Researcher: The target is a DUF5753 domain-containing protein from Amycolatopsis, possibly just one domain of it: MTIRSVSGFNLPEQLMIPAFAQLVWECRASYLPAFAAIGAALLPRRRAVLDRPSPARAVFVMGEEAVCRLERGQPDPEIAAAQLRALQDRAGAPHVSVVIHPRAAPALPFPAGRFVITTDIGGRHTAYEEAAPEPSGLLITSAPRRVQVYQDIFDRLCADSLDESGSQARIEEALRRRHRAVTTVPDTR

The starting minibinder is: KKRLMTKEEREEIMKELMKLIMDALRKFFKKNPGEYERFIKDGKEFLKSIFKEVLRTMLYEGYEEE

Folding the sequences together gives this model.
Amino acid sequence: MTIRSVSGFNLPEQLMIPAFAQLVWECRASYLPAFAAIGAALLPRRRAVLDRPSPARAVFVMGEEAVCRLERGQPDPEIAAAQLRALQDRAGAPHVSVVIHPRAAPALPFPAGRFVITTDIGGRHTAYEEAAPEPSGLLITSAPRRVQVYQDIFDRLCADSLDESGSQARIEEALRRRHRAVTTVPDTR
Amino acid sequence: KKRLMTKEEREEIMKELMKLIMDALRKFFKKNPGEYERFIKDGKEFLKSIFKEVLRTMLYEGYEEE
Repeated sequence: MTIRSVSGFNLPEQLMIPAFAQLVWECRASYLPAFAAIGAALLPRRRAVLDRPSPARAVFVMGEEAVCRLERGQPDPEIAAAQLRALQDRAGAPHVSVVIHPRAAPALPFPAGRFVITTDIGGRHTAYEEAAPEPSGLLITSAPRRVQVYQDIFDRLCADSLDESGSQARIEEALRRRHRAVTTVPDTR
Repeated sequence: KKRLMTKEEREEIMKELMKLIMDALRKFFKKNPGEYERFIKDGKEFLKSIFKEVLRTMLYEGYEEE
């Protein structure tokens, strides 16, 4: 299986540590704490795609602002530092590419914000777009022409992004800045 | 060794995910009884969100490993 993910100015859930994901779910769930419980129950299944014996090959494209927020210590200085270290560790994995779309890159029209393309072992593509307007608040498609739109956008975003080593270097820089700001809490994991 | 998941296998995983969610909600409401009324008040929007979360998780269940 392969995964191509565009998360905009947010982190993809597969790369979130549990403490970071908890805060995101509480904010996103229309301020309903019950959704934090749902998110916590599902996160192991969503992360298992990268950690199972035959993990998916994944490319995660994110806007640089997702990294900048963590660099600034958001949402919490200790959680931000741990999350940056987790991103660095994941970006170093042979089956995972973290790709940063820099703020200096040419502006492209974002299509509805966030989407994921999965490709199964049979070569079938499925695209999932988050935050589609009602009544289609959830869009999932395997139609080849509709999937091709997402594939073309993904390829253009990658072309305008830092390469893998440049993206890793950006994460390392953010972690160094964040780590120096954390004065009393051990943060060497 | 890997193979595509059958329709029946996908349906069973969907049932498992629904059970996991319902069990998590029961546990949460037992500890937080006042939150149940908030959950019911927005029930249609909650059901949409639960179904969305199941479908998002199912996207990553593309094959069975030996």

Modeller: All structures and outcomes here are computed rather than measured, and real binding may differ.

Researcher: Does the L17K/L20K/K52Y mutant retain, exceed or fall short of the starting design's binding?

Modeller: It falls far short in the prediction. In the binder's first helix, Leu17 rests against target Arg45 and Leu20 grazes target Ala41, while Lys52 in the second helix meets target Leu138. The mutant has no reliable placement, so its contacts are unknown. Lysine beside an arginine may be repelled, but no change is tested alone.

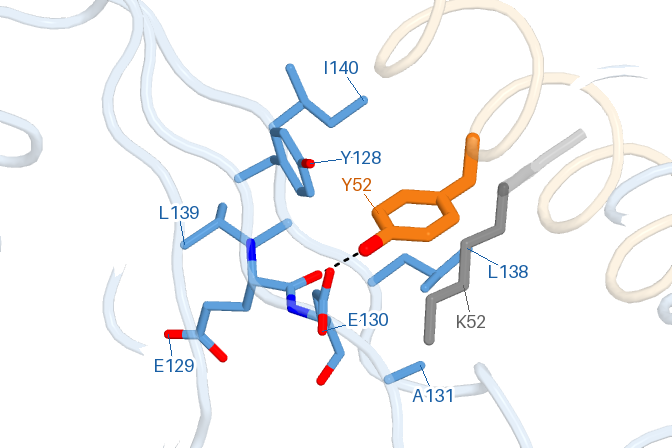
K52Y is shown near target Tyr128, Glu130 and Leu138, with the old side chain gray, the new one orange and target residues blue. Each close-up shows one of several predicted models, with close polar atoms joined by dashes; the discussion ignores those that don't recur across predictions.

Researcher: Does L4E/L20A/F28N help or hurt?

Modeller: It hurts predicted binding badly. Leu4, on the binder's first strand, lies against target Asp120 and Ile121. Glutamate loses both, perhaps repelled by the aspartate. Binder Phe28 covers target Pro33, Ala34 and Ala37, whereas asparagine reaches only Ala37. Position 20 remains marginal.

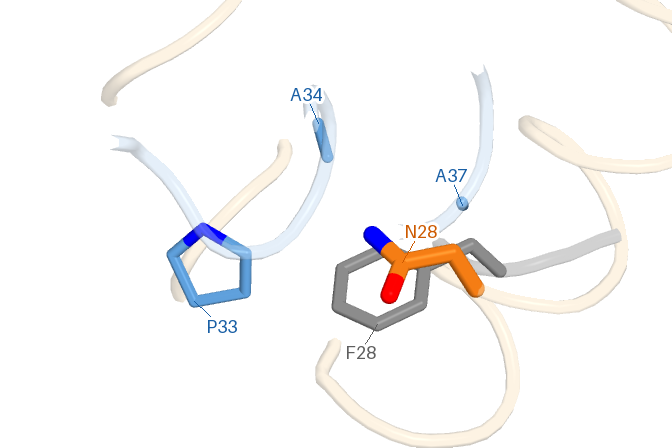
F28N is shown with target Pro33, Ala34 and Ala37.

Researcher: What happens to binding with I21E/L59F/E61N?

Modeller: Predicted binding decreases sharply. Binder Glu21 still touches target Ile38 and Leu42, but putting a charge on that nonpolar patch is probably costly. Phe59 keeps leucine's partners, target Thr126 and Tyr128. Asn61, in a binder loop, adds hydrogen bonds to target Arg45, Val49 and Arg52, evidently without compensating.

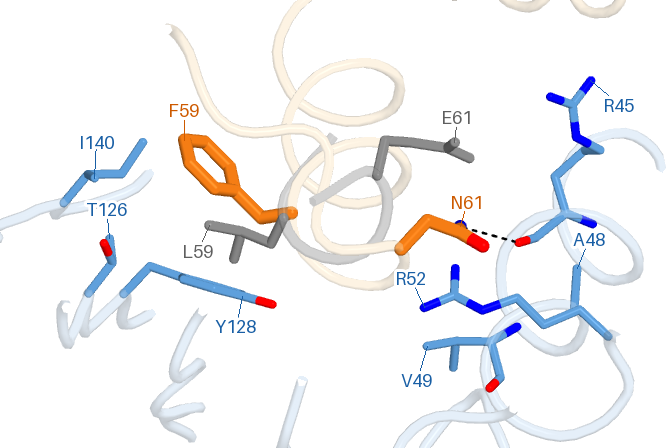
L59F and E61N are shown with target Arg45, Val49, Arg52, Thr126 and Tyr128.

Researcher: How does K2R/S49R/E61D compare with the baseline, still the starting design?

Modeller: It retains about the same predicted binding. Binder Arg2 stays against target Ser54 and Ile121 but loses lysine's hydrogen bond. Binder Arg49 touches target Phe35, as serine does. Asp61 gains salt bridges to target Arg45 and Arg52, which may be too exposed to add much. The baseline stands.

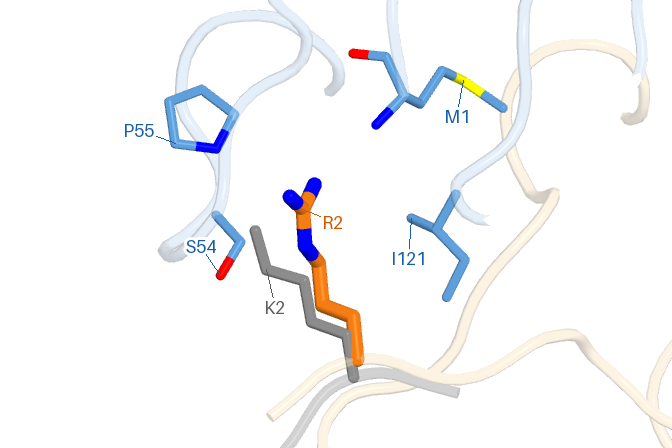
K2R is shown with target Ser54, Pro55 and Ile121.

Researcher: Is F28L/R56K/Y63E a help or a hindrance?

Modeller: It helps, by the prediction, and becomes the baseline. Binder Leu28 keeps target Pro33 and Ala34 but releases Ala37. In the second helix, Lys56 trades arginine's salt bridge with target Glu13 for one with Glu130, and lies along target Arg46, Tyr128 and Leu138. On the second strand, Tyr63 only leans on target Ile121, while Glu63 also hydrogen-bonds to the backbone of target Met1 and Ile121. These polar links may contribute, though the credit can't be divided.

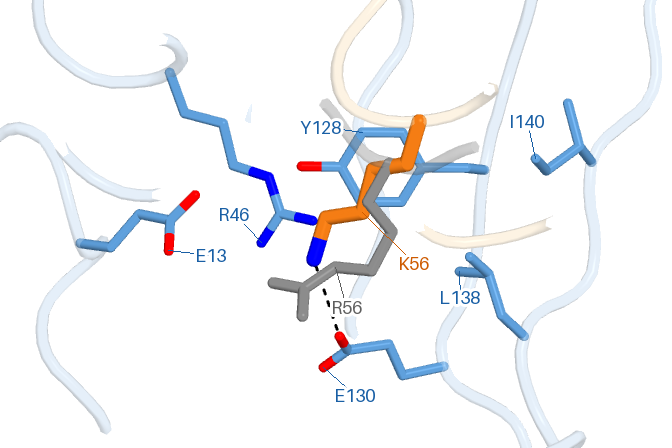
R56K is shown with target Glu13, Arg46, Tyr128, Glu130 and Leu138.

Researcher: Suppose K2Q/E53Q/Y60D goes into that new baseline. What happens?

Modeller: Binding is expected to decrease. Binder Gln53 loses glutamate's salt bridge to target Arg46. Asp60 forms its own bridge to that arginine but gives up tyrosine's contacts with target Ile3 and Val49, suggesting that charge can't replace the ring. Binder Gln2 shifts from target Ser54 to Ile121.

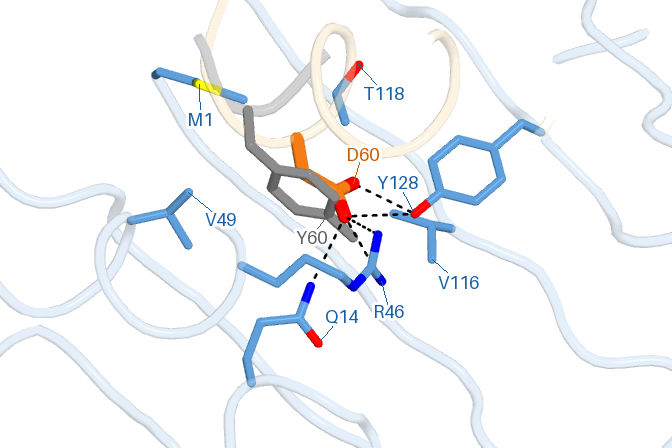
Y60D is shown with target Gln14, Arg46, Val49 and Tyr128.

Researcher: Does K1A/R3Y/L28I match, beat or trail the baseline?

Modeller: It trails far behind in predicted binding, with no dependable pose. In the baseline, binder Lys1 has no lasting contact, Arg3 brushes target Ile121, and Leu28 meets target Pro33 and Ala34. These modest contacts don't explain so large a loss.

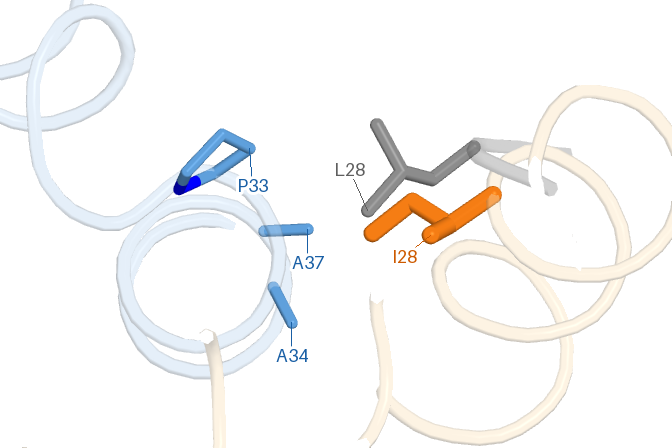
L28I, laid onto the baseline's pose, is shown with target Pro33, Ala34 and Ala37.

Researcher: Does R38I/K52L/Y60Q help or hurt?

Modeller: It hurts greatly in the model, which can't place the binder with confidence. Binder Arg38 only skims target Tyr31, but Lys52 hydrogen-bonds to the backbone of target Ser136 and Leu138, which a leucine side chain cannot do. Glutamine also removes the Tyr60 ring from among target Ile3, Arg46, Val49 and Tyr128. Either loss could matter.

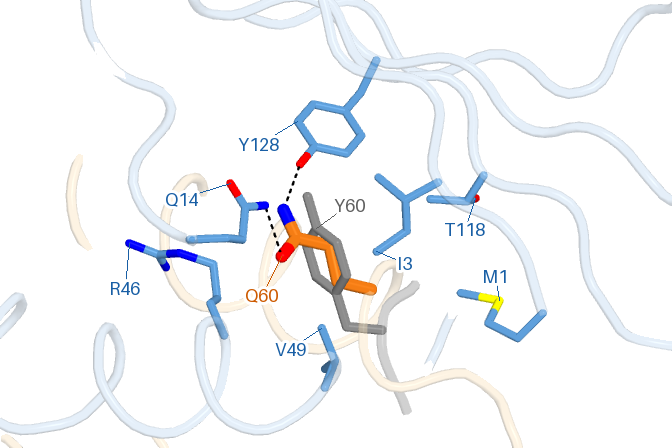
Y60Q is shown with target Ile3, Gln14, Arg46, Val49 and Tyr128.

Researcher: What does L25I/K52R/L55K do to binding?

Modeller: Predicted binding goes down. Binder Leu25 sits against target Ala34 and Ile38, while isoleucine, branched nearer the backbone, hardly reaches Ile38. Binder Arg52 keeps the hydrogen bond to target Ser136 but loses the one to Leu138. Position 55 stays peripheral. A looser fit at 25 or 52 is a plausible cause.

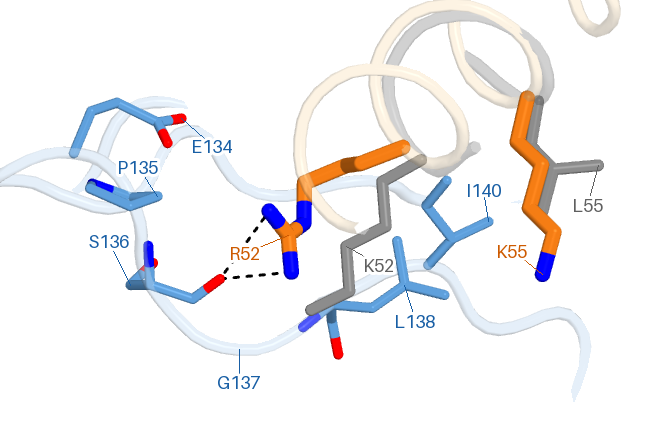
K52R and L55K are shown with target Ser136, Leu138 and Ile140.

Researcher: Where does F46M/K52M/L59A stand against the baseline?

Modeller: Its predicted binding falls far short, and no trustworthy pose emerges. Binder Phe46 touches target Ala34, and Leu59 lies on target Thr126 and Tyr128, where alanine would offer much less surface. Methionine at 52 resembles lysine in shape but lacks the amino group that bonds to the target's backbone.

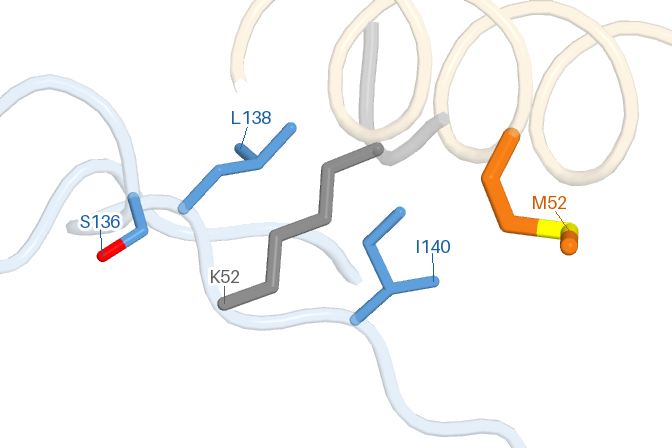
K52M, laid onto the baseline's pose, is shown with target Ser136, Leu138 and Ile140.

Researcher: Is L4Q/S49R/E53K good or bad for binding?

Modeller: Very bad, as modelled, and the pose is uncertain. S49R is tolerated in an earlier mutant, although on a different baseline, so suspicion leans toward the others. Binder Lys53 would replace the salt bridge to target Arg46 with a like charge, and Gln4 would put a polar group where leucine meets target Ile121.

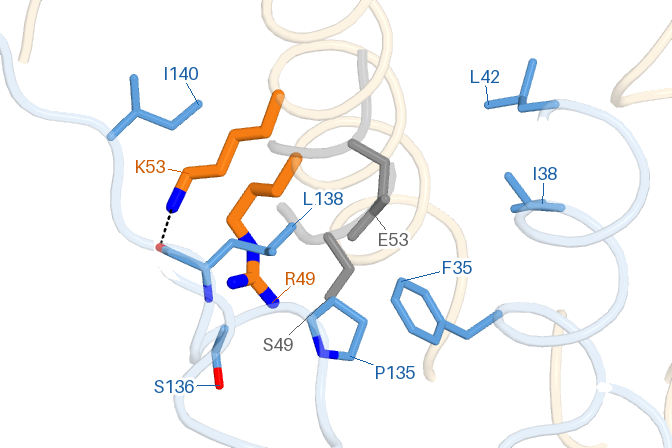
E53K and S49R are shown with target Phe35, Ile38, Pro135 and Ser136.

Researcher: And if I21V/F46Y/L59V is introduced?

Modeller: Predicted binding increases, and all three changes join the baseline. Binder Val21 keeps target Ile38 and Leu42. Tyr46 adds target Leu32 to phenylalanine's contact with Ala34. Val59 keeps target Thr126 and Tyr128, gains Thr118 and Ile140, and hydrogen-bonds to Thr118 through its backbone. The shorter side chain may let the helix settle closer to the target's strands, but its share isn't isolated.

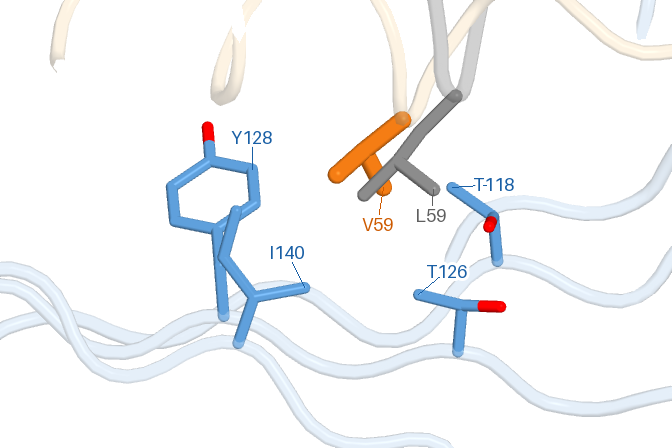
L59V is shown with target Thr118, Thr126, Tyr128 and Ile140.

Researcher: Does K1G/E53Q/E65D retain, exceed or fall short of that baseline's binding?

Modeller: It falls far short in the prediction, and the binder shifts. Gln53 again loses the salt bridge to target Arg46. Binder Asp65 swaps glutamate's hydrogen bonds to target Ser54 for a bridge to Arg124, while position 1 stays marginal. Both E53Q mutants lose ground, hinting that the charge matters.

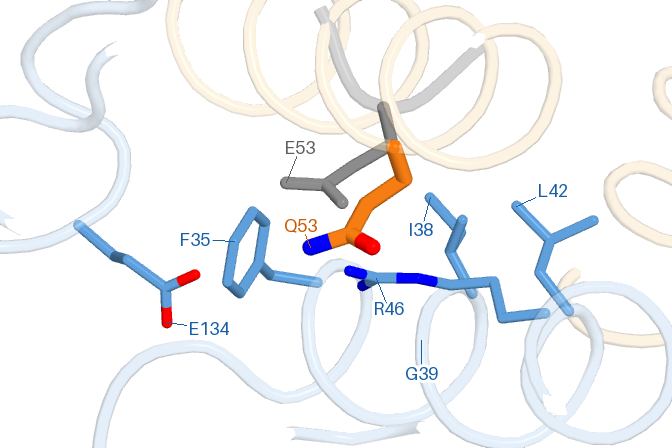
E53Q is shown with target Phe35, Ile38, Leu42 and Arg46.

Researcher: Does L4V/E35D/E63G help or hurt?

Modeller: It hurts predicted binding considerably. Binder Val4 scarcely reaches target Ile121, and Gly63 loses all of glutamate's contacts with target Met1, Asp120 and Ile121. Binder Asp35 still touches target Pro33. Both binder strands loosen their hold on the same target loop, which probably accounts for the loss.

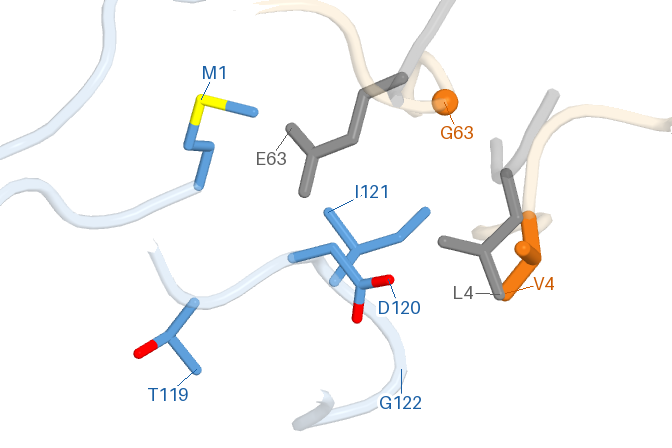
E63G and L4V are shown with target Met1, Asp120, Ile121 and Gly122.

Researcher: What happens with I50F/E53W/Y60W?

Modeller: Modelled binding drops steeply, and the pose moves. Binder Phe50 loses isoleucine's contact with target Ile38. Trp53 touches target Arg46 but can't form a salt bridge. Binder Tyr60 nestles among target Ile3, Val49, Val116 and Thr118, hydrogen-bonding to Gln14 and Tyr128, whereas Trp60 touches only target Met1. The larger rings probably don't fit.

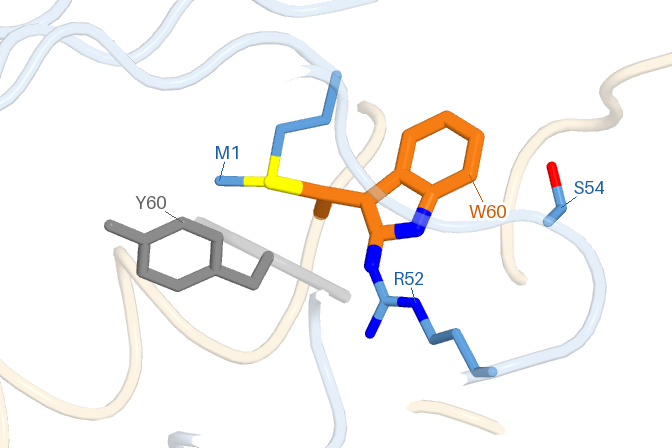
Y60W is shown with target Met1, Arg52 and Ser54, the old binder laid onto the new pose.

Researcher: Does K2L/S49W/V59N match, beat or trail the baseline?

Modeller: It roughly matches it in predicted binding, so the baseline stays. Binder Leu2 keeps target Ser54 and Ile121 without lysine's hydrogen bond. Trp49 extends beyond target Phe35 to Ile38 and Pro135. Asn59 exchanges valine's contacts for a hydrogen bond to target Tyr128. Gains and losses may cancel.

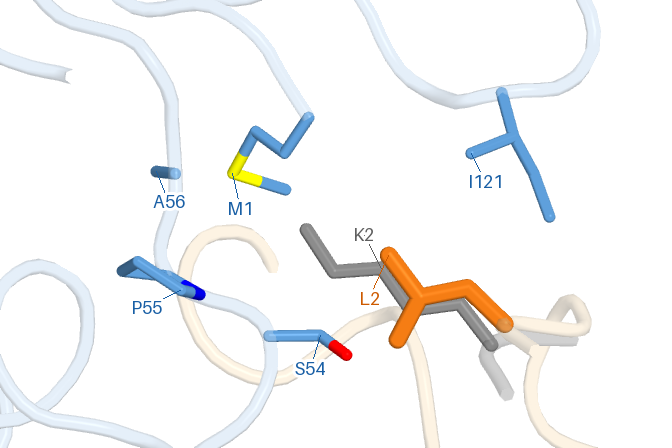
K2L is shown with target Ser54, Pro55 and Ile121.

Researcher: Is A24I/T57V/E65N a help or a hindrance?

Modeller: A major hindrance, by the prediction, and the binder is displaced. Binder Ile24 presses on target Ala37 and Ile38, where alanine makes only slight contact, and may wedge the helix away. Val57 keeps threonine's shape but loses its hydrogen bond to target Arg46. Binder Asn65 loses its bonds to target Ser54.

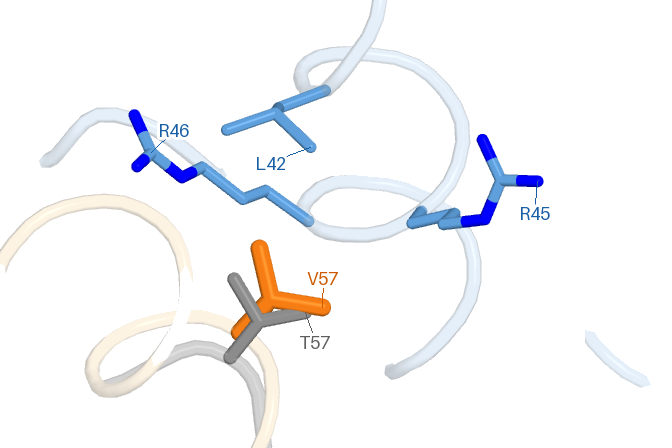
T57V is shown with target Leu42, Arg45 and Arg46.

Researcher: What does L4M/E61Q/E65K do to binding?

Modeller: Predicted binding stays about level, leaving the baseline in place. Binder Met4 keeps target Ile121 but not Asp120. Gln61 trades salt bridges with target Arg45 and Arg52 for a hydrogen bond to Arg45's backbone. Binder Lys65 leaves target Ser54 entirely, so those bonds seem dispensable and probably don't explain the other losses involving position 65.

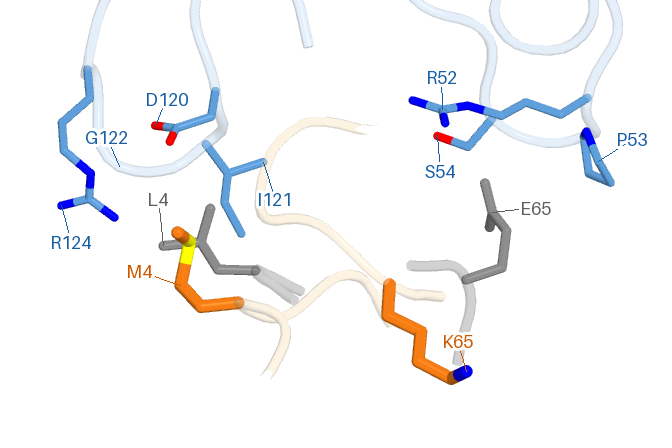
L4M and E65K are shown with target Ser54, Asp120 and Ile121.

Researcher: Which design is best overall?

Modeller: The one combining F28L/R56K/Y63E with I21V/F46Y/L59V. It is predicted to bind far better than the start, with a confidently modelled interface: KKRLMTKEEREEIMKELMKLVMDALRKLFKKNPGEYERFIKDGKEYLKSIFKEVLKTMVYEGEEEE

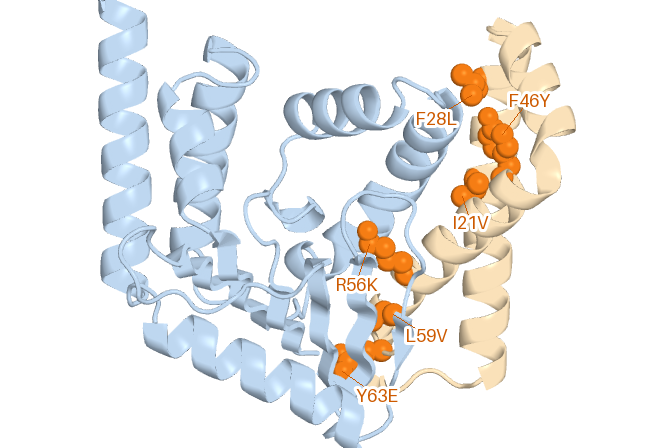
The final complex has the target pale blue, the binder pale orange and the side chains that differ from the start as orange spheres.

Researcher: What does this target want from a binder?

Modeller: Since the changes come in groups, single-position lessons are inferences. The predictions favor nonpolar side chains at binder positions 17, 21, 25, 28 and 50, along the target's helical surface from Ala34 to Arg45, with Tyr46 beside target Leu32. Around target Arg46, they favor binder Glu53 for a salt bridge, Thr57 for a hydrogen bond and Tyr60 for its snug ring and hydroxyl. Binder Lys56 pairs with target Glu13 and Glu130, Lys52 lies along target Leu138, and compact Val59 suits the target's strands. Binder Glu63 and leucine or methionine at 4 hold the target's Ile121 loop.

Binder positions 2, 49 and 61 look more forgiving. The predictions argue against charges at 17 and 21, polar or shorter residues at 4, extra bulk at 24 and 50, removing the charge at 53, and replacing Lys52 or Tyr60.